# Fitting an antibody Fv to a charged helix-and-loop surface

The site on this helix-turn-helix domain-containing protein from Phascolarctobacterium mixes charged and polar helical residues with exposed tyrosine, methionine, isoleucine and proline. A binder must cover the nonpolar patches while compensating the polar groups it takes out of water.

Target: MRLAEYVYNYRKEHGLSMQAFGDMCGLSRAYISILEKGINPTTGKPFVPAIETLKKIADATNSDIDTLLKIIDGTEHVKLNVTPTLSPTAEPLTHHELQHIKKYRQLDADGRERVDAMLDIEFAQIQRKNDDAQKEEVSCVG

Starting Fv: VH: QITLKESGPTLVKPTQTLTLTCTFSGFSLSTSDDGASWIRQPPGKALEWLASIESEDFKEYNPSLKSRLTVTKDTSKNQVVLTMTNMDPVDTATYYCARMEDDNLRYWGQGTLVTVSS VL: DIQMTQSPSSLSTSVGDRVTITCRASQDIFYYLAWYQQKPGKAPKLLIYDASFLQSGVASRFSGSGSGTDFTFTISSLQPEDVATYFCQQRIIDPSTFGQGTKLEIK

This is the structural model for those sequences.
């Protein structure tokens, strides 16, 4: 399986936008788009991800680097070298955010459902405060 | 609701520079991680992608037109601006802006016809 | 550049008929293909994204299928309001490119 297919399938299976998945990985939306395509859109050449990127994807998808490498083995080349490279910046998670994700991943389905419900409640309250402060009404819900 | 509106000149002389502005309503560019695109359509012909912008650090241009195009984003005005230099009669087209969501062109402006003639 | 070739270039058929339009890419675009409807004097409207996913608010009579280089767009039962030009688009390699379009008319 190609890394591009792995990323696309996971994102679609879990109903995630490119932005939402990028946030989970600590990668930009633009970088997720390139990963899913597997091709540098400017040059038309195969995109070769760094090992650090594979680690981030494995962590975000409740896996590890060794398991992910087995899934994509024989179909991907991985850049191991120095040249730094991700533009735009993939913003790192804070230690606190990372701990939240690690705990969330260990929950059973019922625990995840309860956490998700609380997050939705709190997030809706913050959105109402922001809407009140901005003078413009922006609705994402019909 | 999300709406986009193109504004700028409708008649341009050959060699002049075209500047088009796309104004977003019902959506704030300051909170968006998705980008915007400019697409044109010559009368009776296929759509042609011109440029896309997500941020000042992430822009893409049609390679055949890259030397003539500049796209910028002004989040304070909720606008995206396209500049195209050295206009020619073959550039006569309806120019659209569109908002991308997961790389798909989901919301489009109504378009503005730009005629390039002496 | 990836060339997108649509077939047929025009089509005239009756209300209630099944309509099929094809799009072929000059190289593998996997599933990064969209279908648009455009009525005269109007902007394109996104109908199908990622080859087969129906855009929110689009009627269920529209569908898409395919991957790789060969793609199909289908209207299961043509309605009068479906008279338009239909375009495919690839979004994998710059420049993003569109098909020449298929003009659909009612007899």
């Amino acid at each position: 399986m190609r890394l591009a297919e792995y990323v696309y399938n996971y994102r679609k299976e879990h109903g995630l936008s490119m932005q939402a998945f990028g946030d989970m990985c600590g990668l930009s939306r633009a970088y997720i788009s390139i990963l899913e395509k597997g091709i540098n859109p400017t040059t038309g050449k195969p995109f070769v991800p760094a090992i650090e990127t594979l680690k981030k994807i494995a962590d975000a998808t409740n896996s590890d680097i060794d398991t992910l490498l087995k899934i994509i083995d024989g179909t991907e080349h991985v850049k191991l070298n120095v040249t730094p490279t991700l533009s735009p910046t993939a913003e790192p998670l804070t230690h606190h955010e990372l701990q939240h994700i690690k705990k969330y991943r260990q929950l059973d389905a019922d625990g995840r459902e309860r956490v998700d419900a609380m997050l939705d409640i709190e997030f809706a309250q913050i959105q109402r405060k922001n809407d009140d402060a901005q003078k413009e009404e922006v609705s994402c819900v019909g | 609701q999300i709406t986009l509106k193109e504004s700028g000149p409708t008649l341009v002389k050959p060699t002049q520079t075209l500047t088009l502005t796309c104004t977003f309503s019902g959506f704030s560019l300051s909170t968006s991680d998705d980008g915007a695109s400019w697409i044109r359509q010559p009368p009776g012909k296929a759509l042609e992608w011109l440029a896309s912008i997500e941020s000042e650090d992430f822009k893409e241009y049609n390679p055949s037109l890259k030397s003539r195009l500049t796209v910028t984003k002004d989040t304070s005005k909720n606008q995206v601006v396209l500049t195209m230099t050295n206009m020619d009669p073959v550039d006569t087209a309806t120019y659209y802006c569109a908002r991308m969501e997961d790389d798909n062109l989901r919301y489009w402006g109504q378009g503005t016809l730009v005629t390039v003639s002496s | 550049d990836i060339q997108m070739t649509q077939s047929p270039s025009s089509l005239s058929t009756s209300v209630g008929d099944r309509v099929t339009i094809t799009c072929r890419a000059s190289q593998d675009i996997f599933y990064y293909l969209a279908w648009y409807q455009q009525k005269p004097g109007k902007a394109p409207k996104l109908l199908i994204y990622d080859a087969s996913f129906l855009q929110s608010g689009v009627a269920s009579r529209f569908s898409g299928s395919g991957s790789g280089t060969d793609f199909t767009f289908t209207i299961s039962s043509l309605q009068p309001e479906d008279v338009a030009t239909y375009f495919c688009q690839q979004r994998i390699i710059d420049p993003s490119t569109f098909g020449q379009g298929t003009k659909l008319e009612i007899k």

All structures and outcomes here are computed predictions about the interface, not measurements. Numbering is sequential along each chain. Binder residues carry VH or VL, and unprefixed residues belong to the target. Each step mutates the incumbent, the best design so far.

## Step 1: VH p.Phe58Trp, VL p.Phe30Glu

This pair is predicted to bind more weakly than the starting design, which stays. Originally, VH Phe58 in CDR-H2 rests against Ala30, and VL Phe30 in CDR-L1 against Arg2. The variant cannot be placed reliably, so contacts do not explain the loss.

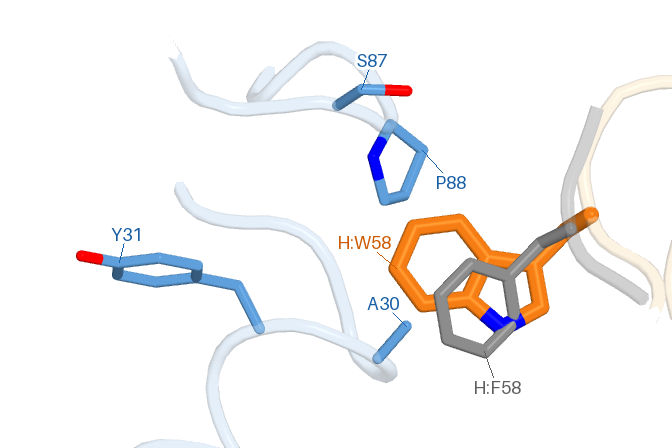
VH p.Phe58Trp overlaid on the earlier pose, with the old side chain gray, the new one orange, and target Ala30, Tyr31, Ser87 and Pro88 blue. Only one of the repeated predictions is pictured each time, with dashes for its possible hydrogen bonds; a bond that most other predictions lack is treated as absent in the text.

## Step 2: VH p.Glu54Arg, VL p.Asp94Thr

Predicted affinity is far lower, and both mutations are dropped. In the incumbent, VH Glu54 (CDR-H2) forms a salt bridge with Arg29, while VL Asp94 (CDR-L3) meets Pro41. Repulsion between arginines is plausible, but the new pose is uncertain.

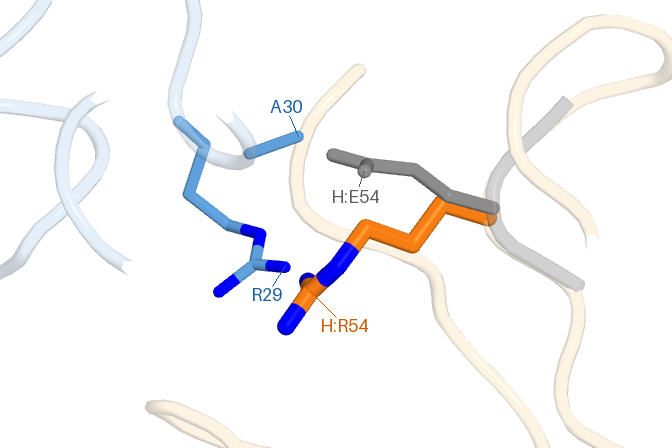
VH p.Glu54Arg overlaid on the earlier pose, beside Arg29 and Ala30.

## Step 3: VH p.Asp33Asn, VH p.Glu54Arg, VL p.Asp50Asn

The modelled interface deteriorates sharply, leaving the incumbent in place. Three carboxylates disappear: VH Asp33 (CDR-H1) against Gln19, VH Glu54 paired with Arg29, and VL Asp50 (CDR-L2) bonded to Tyr8 and Lys12. Charge complementarity probably suffers, though no dependable pose confirms it.

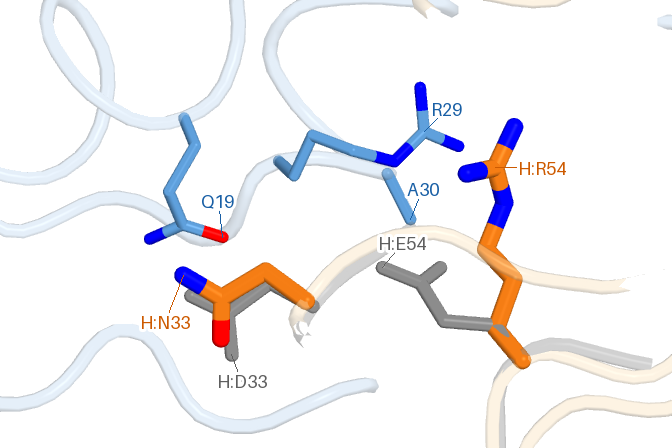
VH p.Glu54Arg and p.Asp33Asn overlaid on the earlier pose, with Gln19, Arg29 and Ala30.

## Step 4: VL p.Tyr31Lys, VL p.Asp94Leu

This variant is predicted to bind more tightly and becomes the incumbent. VL Lys31 (CDR-L1) lies against Tyr8, as its predecessor does. VL Leu94 keeps both the packing and the backbone hydrogen bond with Pro41, while VL Arg91 loses its bond to Lys37. Leucine may be cheaper than a carboxylate to bury beside proline, but neither mutation is tested alone.

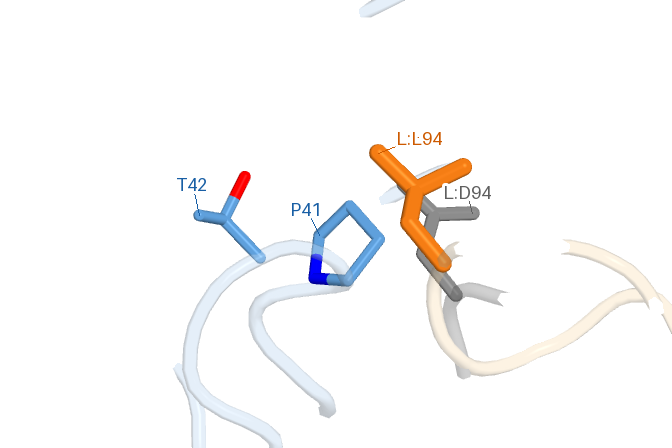
VL p.Asp94Leu beside Pro41 and Thr42.

## Step 5: VL p.Phe30Arg, VL p.Tyr32His, VL p.Ile92Tyr

The modelled interface improves, and all three carry forward. In CDR-L1, VL Arg30 trades contact with Ile39 for a hydrogen bond to the Lys37 backbone, despite approaching positive Arg2. VL His32 stays against Lys37 but lacks tyrosine's bond to the Glu36 backbone. In CDR-L3, VL Tyr92 still covers Lys37 and Ile39. Lys37 regains its bond with VL Arg91 and loses its salt bridge with VH Asp103, so the gain may reflect a better overall fit around this lysine.

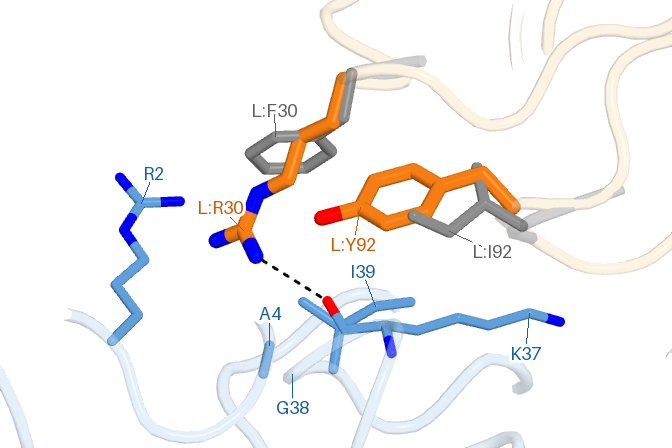
VL p.Ile92Tyr and p.Phe30Arg with Arg2, Lys37 and Ile39.

## Step 6: VL p.Tyr49Glu, VL p.Tyr92Trp

Predicted affinity is lower, so neither is kept. Framework residue VL Glu49 turns a hydrogen bond with Lys12 into a salt bridge, and VL Trp92 still covers Lys37 and Ile39. However, VL Arg30 loses its bond to Lys37. The new ion pair may not repay the cost of shedding water, or the larger ring may disturb its neighbours.

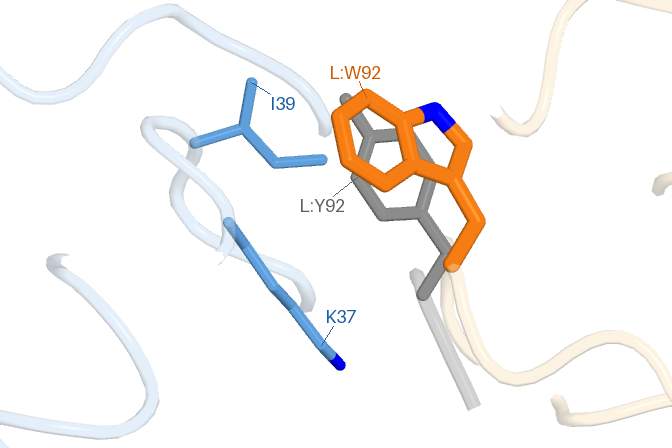
VL p.Tyr92Trp beside Lys37 and Ile39.

## Step 7: VL p.Arg91Tyr, VL p.Ile93Leu

These CDR-L3 mutations give higher predicted affinity and a new incumbent. VL Tyr91 preserves the bond to Lys37 through its backbone. VL Leu93 leaves Gly44 for Ile39 and Pro41, and VL Phe53 gains contact with Lys12. Better nonpolar packing and less positive charge near Lys37 could both contribute.

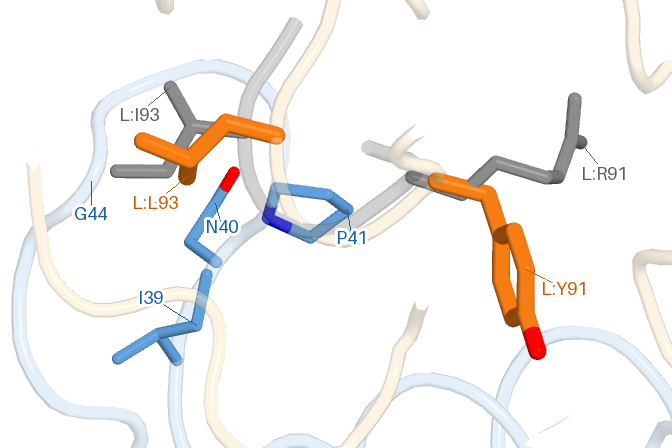
VL p.Ile93Leu and p.Arg91Tyr with Ile39, Pro41 and Gly44.

## Step 8: VL p.His32Ala, VL p.Tyr91Phe, VL p.Leu94Val

The trio is predicted to bind more weakly and is set aside. VL Phe91 and VL Val94 retain their predecessors' contacts. VL Ala32 no longer holds Lys37, and VL Lys31 leaves Tyr8, suggesting that the cost lies in CDR-L1 packing.

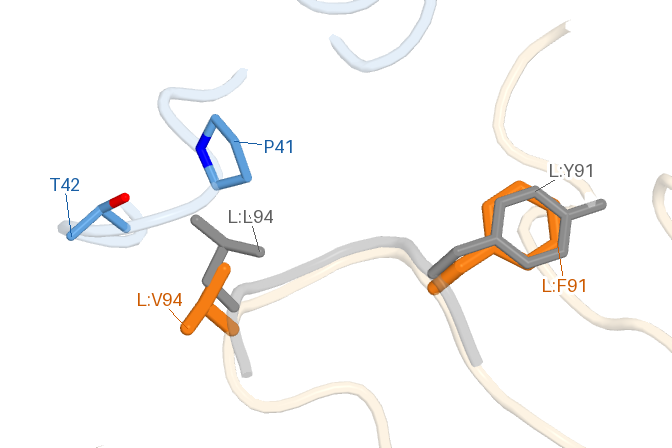
VL p.Leu94Val and p.Tyr91Phe with Pro41 and Thr42.

## Step 9: VH p.Asp102Asn, VL p.Tyr49His

Predicted affinity is much lower, and the incumbent stands. In CDR-H3, VH Asn102 keeps the Met18 contacts and gains a backbone bond to Arg29, but loses Ser17 and the Arg11 salt bridge. VL position 49 only grazes Lys12 either way, while VL Phe53 loses that lysine. The missing charge is the likeliest cause, since an amide can hydrogen bond but cannot form an ion pair.

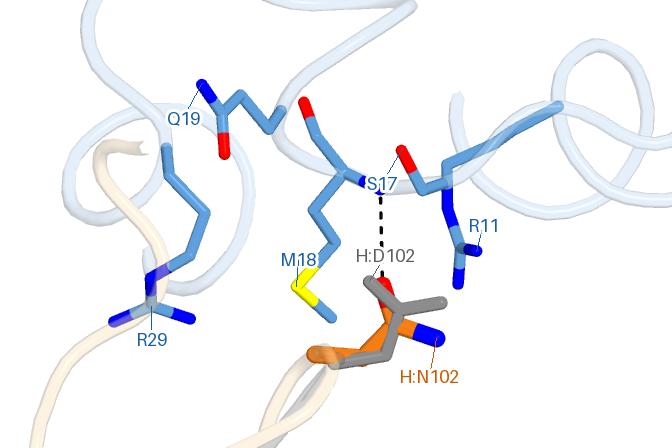
VH p.Asp102Asn among Arg11, Ser17, Met18 and Arg29.

## Step 10: VL p.Phe53Glu, VL p.Leu93His

The modelled interface deteriorates, so both are discarded. VL Glu53 (CDR-L2) abandons Lys12 and only brushes Tyr8. VL His93 exchanges packing against Ile39 and Pro41 for hydrogen bonds to the Pro41 and Gly44 backbones. These bonds may not replace the nonpolar contact, though a shifted pose complicates that reading.

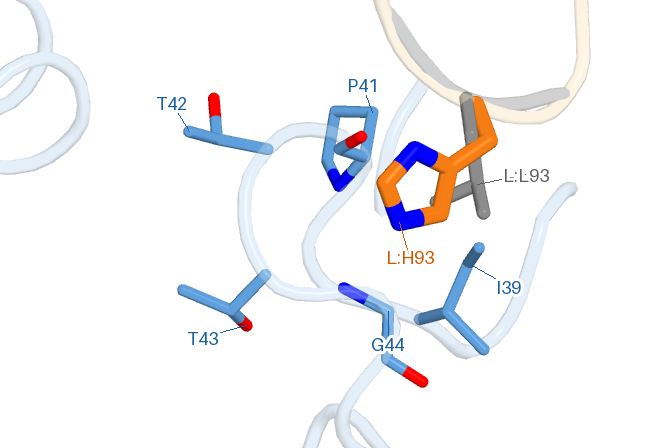
VL p.Leu93His near Ile39, Pro41 and Gly44, with the old binder overlaid on the new pose.

## Step 11: VL p.Arg30Phe, VL p.Lys31Tyr

Restoring these starting residues leaves predicted affinity about the same, and the incumbent is retained. VL Phe30 leans on Arg2, giving up both the Lys37 bond and a possible repulsion, which may cancel out. VL Tyr31 contacts Tyr8 just as lysine does.

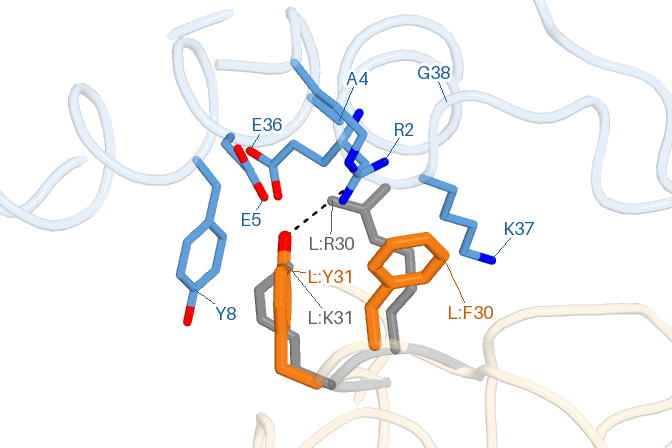
VL p.Arg30Phe and p.Lys31Tyr with Arg2, Tyr8 and Lys37.

## Step 12: VL p.Arg30Phe, VL p.His32Gly

This combination is predicted to bind far more weakly and is dropped. VL Gly32 has no side chain to lay against Lys37, VL Phe30 scarcely reaches the target, and VL Lys31 loses Tyr8. Because step 11 tolerates VL Phe30, suspicion falls on glycine, which may also loosen the loop.

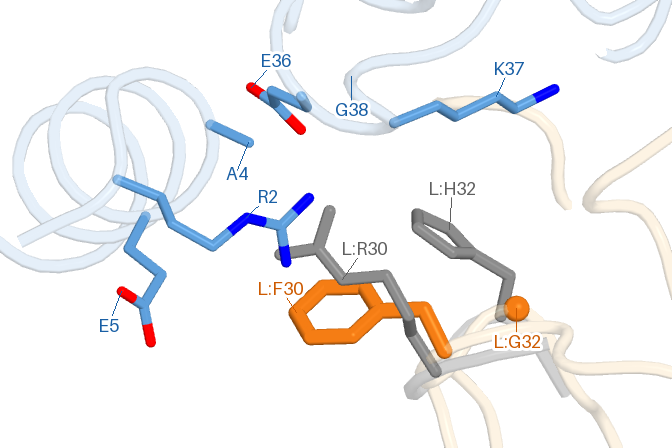
VL p.Arg30Phe and p.His32Gly with Arg2, Glu36 and Lys37.

## Step 13: VH p.Asp34Thr, VL p.His32Glu

The modelled interface deteriorates greatly, and neither mutation survives. In the incumbent, VH Asp34 (CDR-H1) only skims Gln19 and Arg29, while VL His32 rests against Lys37. Glutamate might seem a natural partner for that lysine, but without a trustworthy pose the outcome remains unexplained.

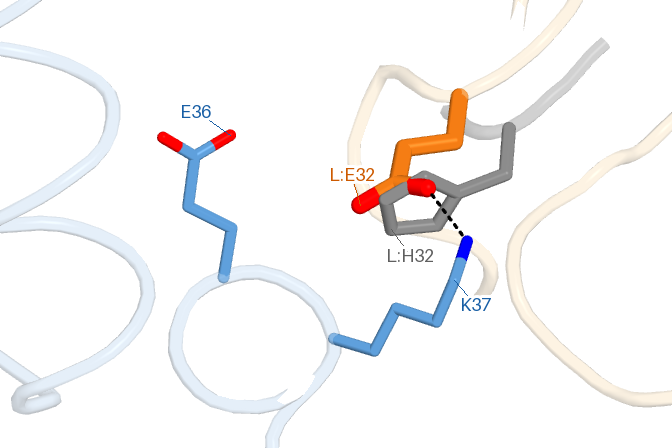
VL p.His32Glu beside Glu36 and Lys37.

## Step 14: VH p.Asp103Gln, VL p.Tyr91Glu

Predicted affinity falls steeply, so the incumbent holds. VH Gln103 (CDR-H3) keeps the Met18 packing and Ser33 hydrogen bond but forfeits the Arg29 salt bridge. VL Glu91 retains its backbone bond, while packing elsewhere thins at Tyr8, Lys12 and Ser17. The lost ion pair probably matters, although removing the ring may too.

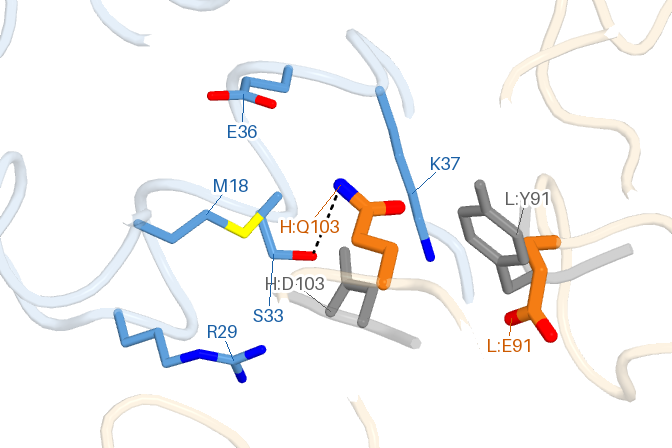
VH p.Asp103Gln and VL p.Tyr91Glu with Met18, Arg29, Ser33 and Lys37.

## Step 15: VL p.Arg30Phe, VL p.Phe53Lys

Much weaker binding is predicted, and the pair is discarded. VL Phe30 meets Arg2 as in step 11, and VL Lys53 maintains contact with Lys12. Placing two lysines together is a plausible cost, though this step does not isolate it.

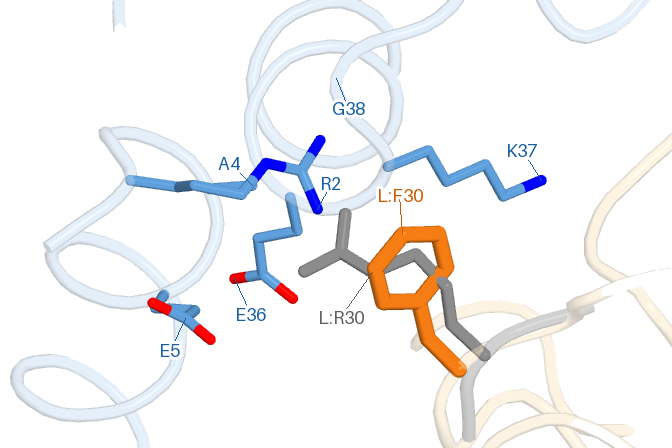
VL p.Arg30Phe near Arg2, Glu36 and Lys37.

## Step 16: VH p.Glu54Asp, VL p.Phe53Asn

The modelled interface improves, making this variant the incumbent. VH Asp54 holds the Arg29 salt bridge with a shorter side chain, and VL Asn53 swaps Lys12 packing for a hydrogen bond to Tyr8. Ser17 loses contact with VH Asp102 but bonds to VH Asp33, while VH Ser55 bonds to Gln19. This wider polar network may explain the gain, which cannot be assigned to either mutation.

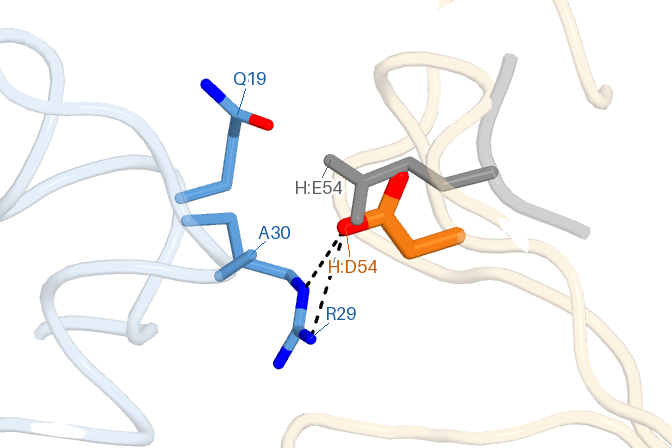
VH p.Glu54Asp with Gln19, Arg29 and Ala30.

## Step 17: VH p.Asp102Gly, VL p.Leu93Tyr

Predicted affinity is far lower, and the incumbent remains. VH Gly102 loses Arg11 and Met18, and the Fv adopts a different pose, with VL Tyr93 against Gly15 and Leu16 instead of Ile39 and Pro41. Removing an anchor, adding bulk, or both could drive the move.

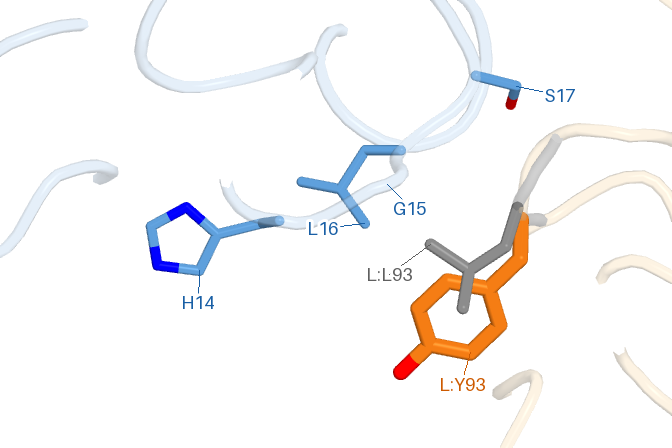
VL p.Leu93Tyr near Gly15 and Leu16, with the old binder overlaid on the new pose.

## The resulting design

The best design comes from step 16 and also carries the mutations of steps 4, 5 and 7. It is predicted to bind far more tightly than the start, with a confidently modelled interface.

Final Fv: VH: QITLKESGPTLVKPTQTLTLTCTFSGFSLSTSDDGASWIRQPPGKALEWLASIDSEDFKEYNPSLKSRLTVTKDTSKNQVVLTMTNMDPVDTATYYCARMEDDNLRYWGQGTLVTVSS VL: DIQMTQSPSSLSTSVGDRVTITCRASQDIRKHLAWYQQKPGKAPKLLIYDASNLQSGVASRFSGSGSGTDFTFTISSLQPEDVATYFCQQYYLLPSTFGQGTKLEIK

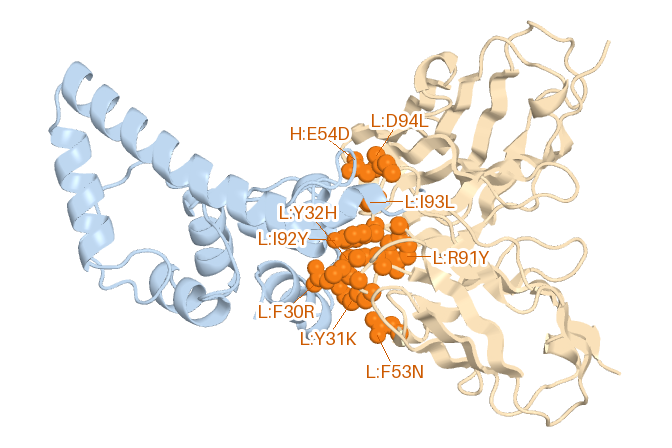
The final complex, with the target pale blue, the binder pale orange, and side chains that differ from the start as orange spheres.

## What this target wants

The predictions favor VH carboxylates facing the target's arginines: VH Asp102 at Arg11, and VH Asp54 and VH Asp103 at Arg29. Around them, VH Asp33, VH Ser55 and VH Glu56 supply hydrogen bonds to Ser17 or Gln19.

On VL, they favor rings at positions 32 and 92 against Lys37, leucines at 93 and 94 along the Ile39 to Pro41 loop, and small polar partners for Tyr8 at 50 and 53. VL Tyr91 bonds through its backbone, and VL positions 30 and 31 accept either the basic or the aromatic pair tested.

Since the mutations come in groups, these preferences are inferences. The predictions argue against neutralizing or reversing the acids paired with arginine, shrinking VL position 32, placing lysine beside Lys12, or trading nonpolar loop packing for extra hydrogen bonds.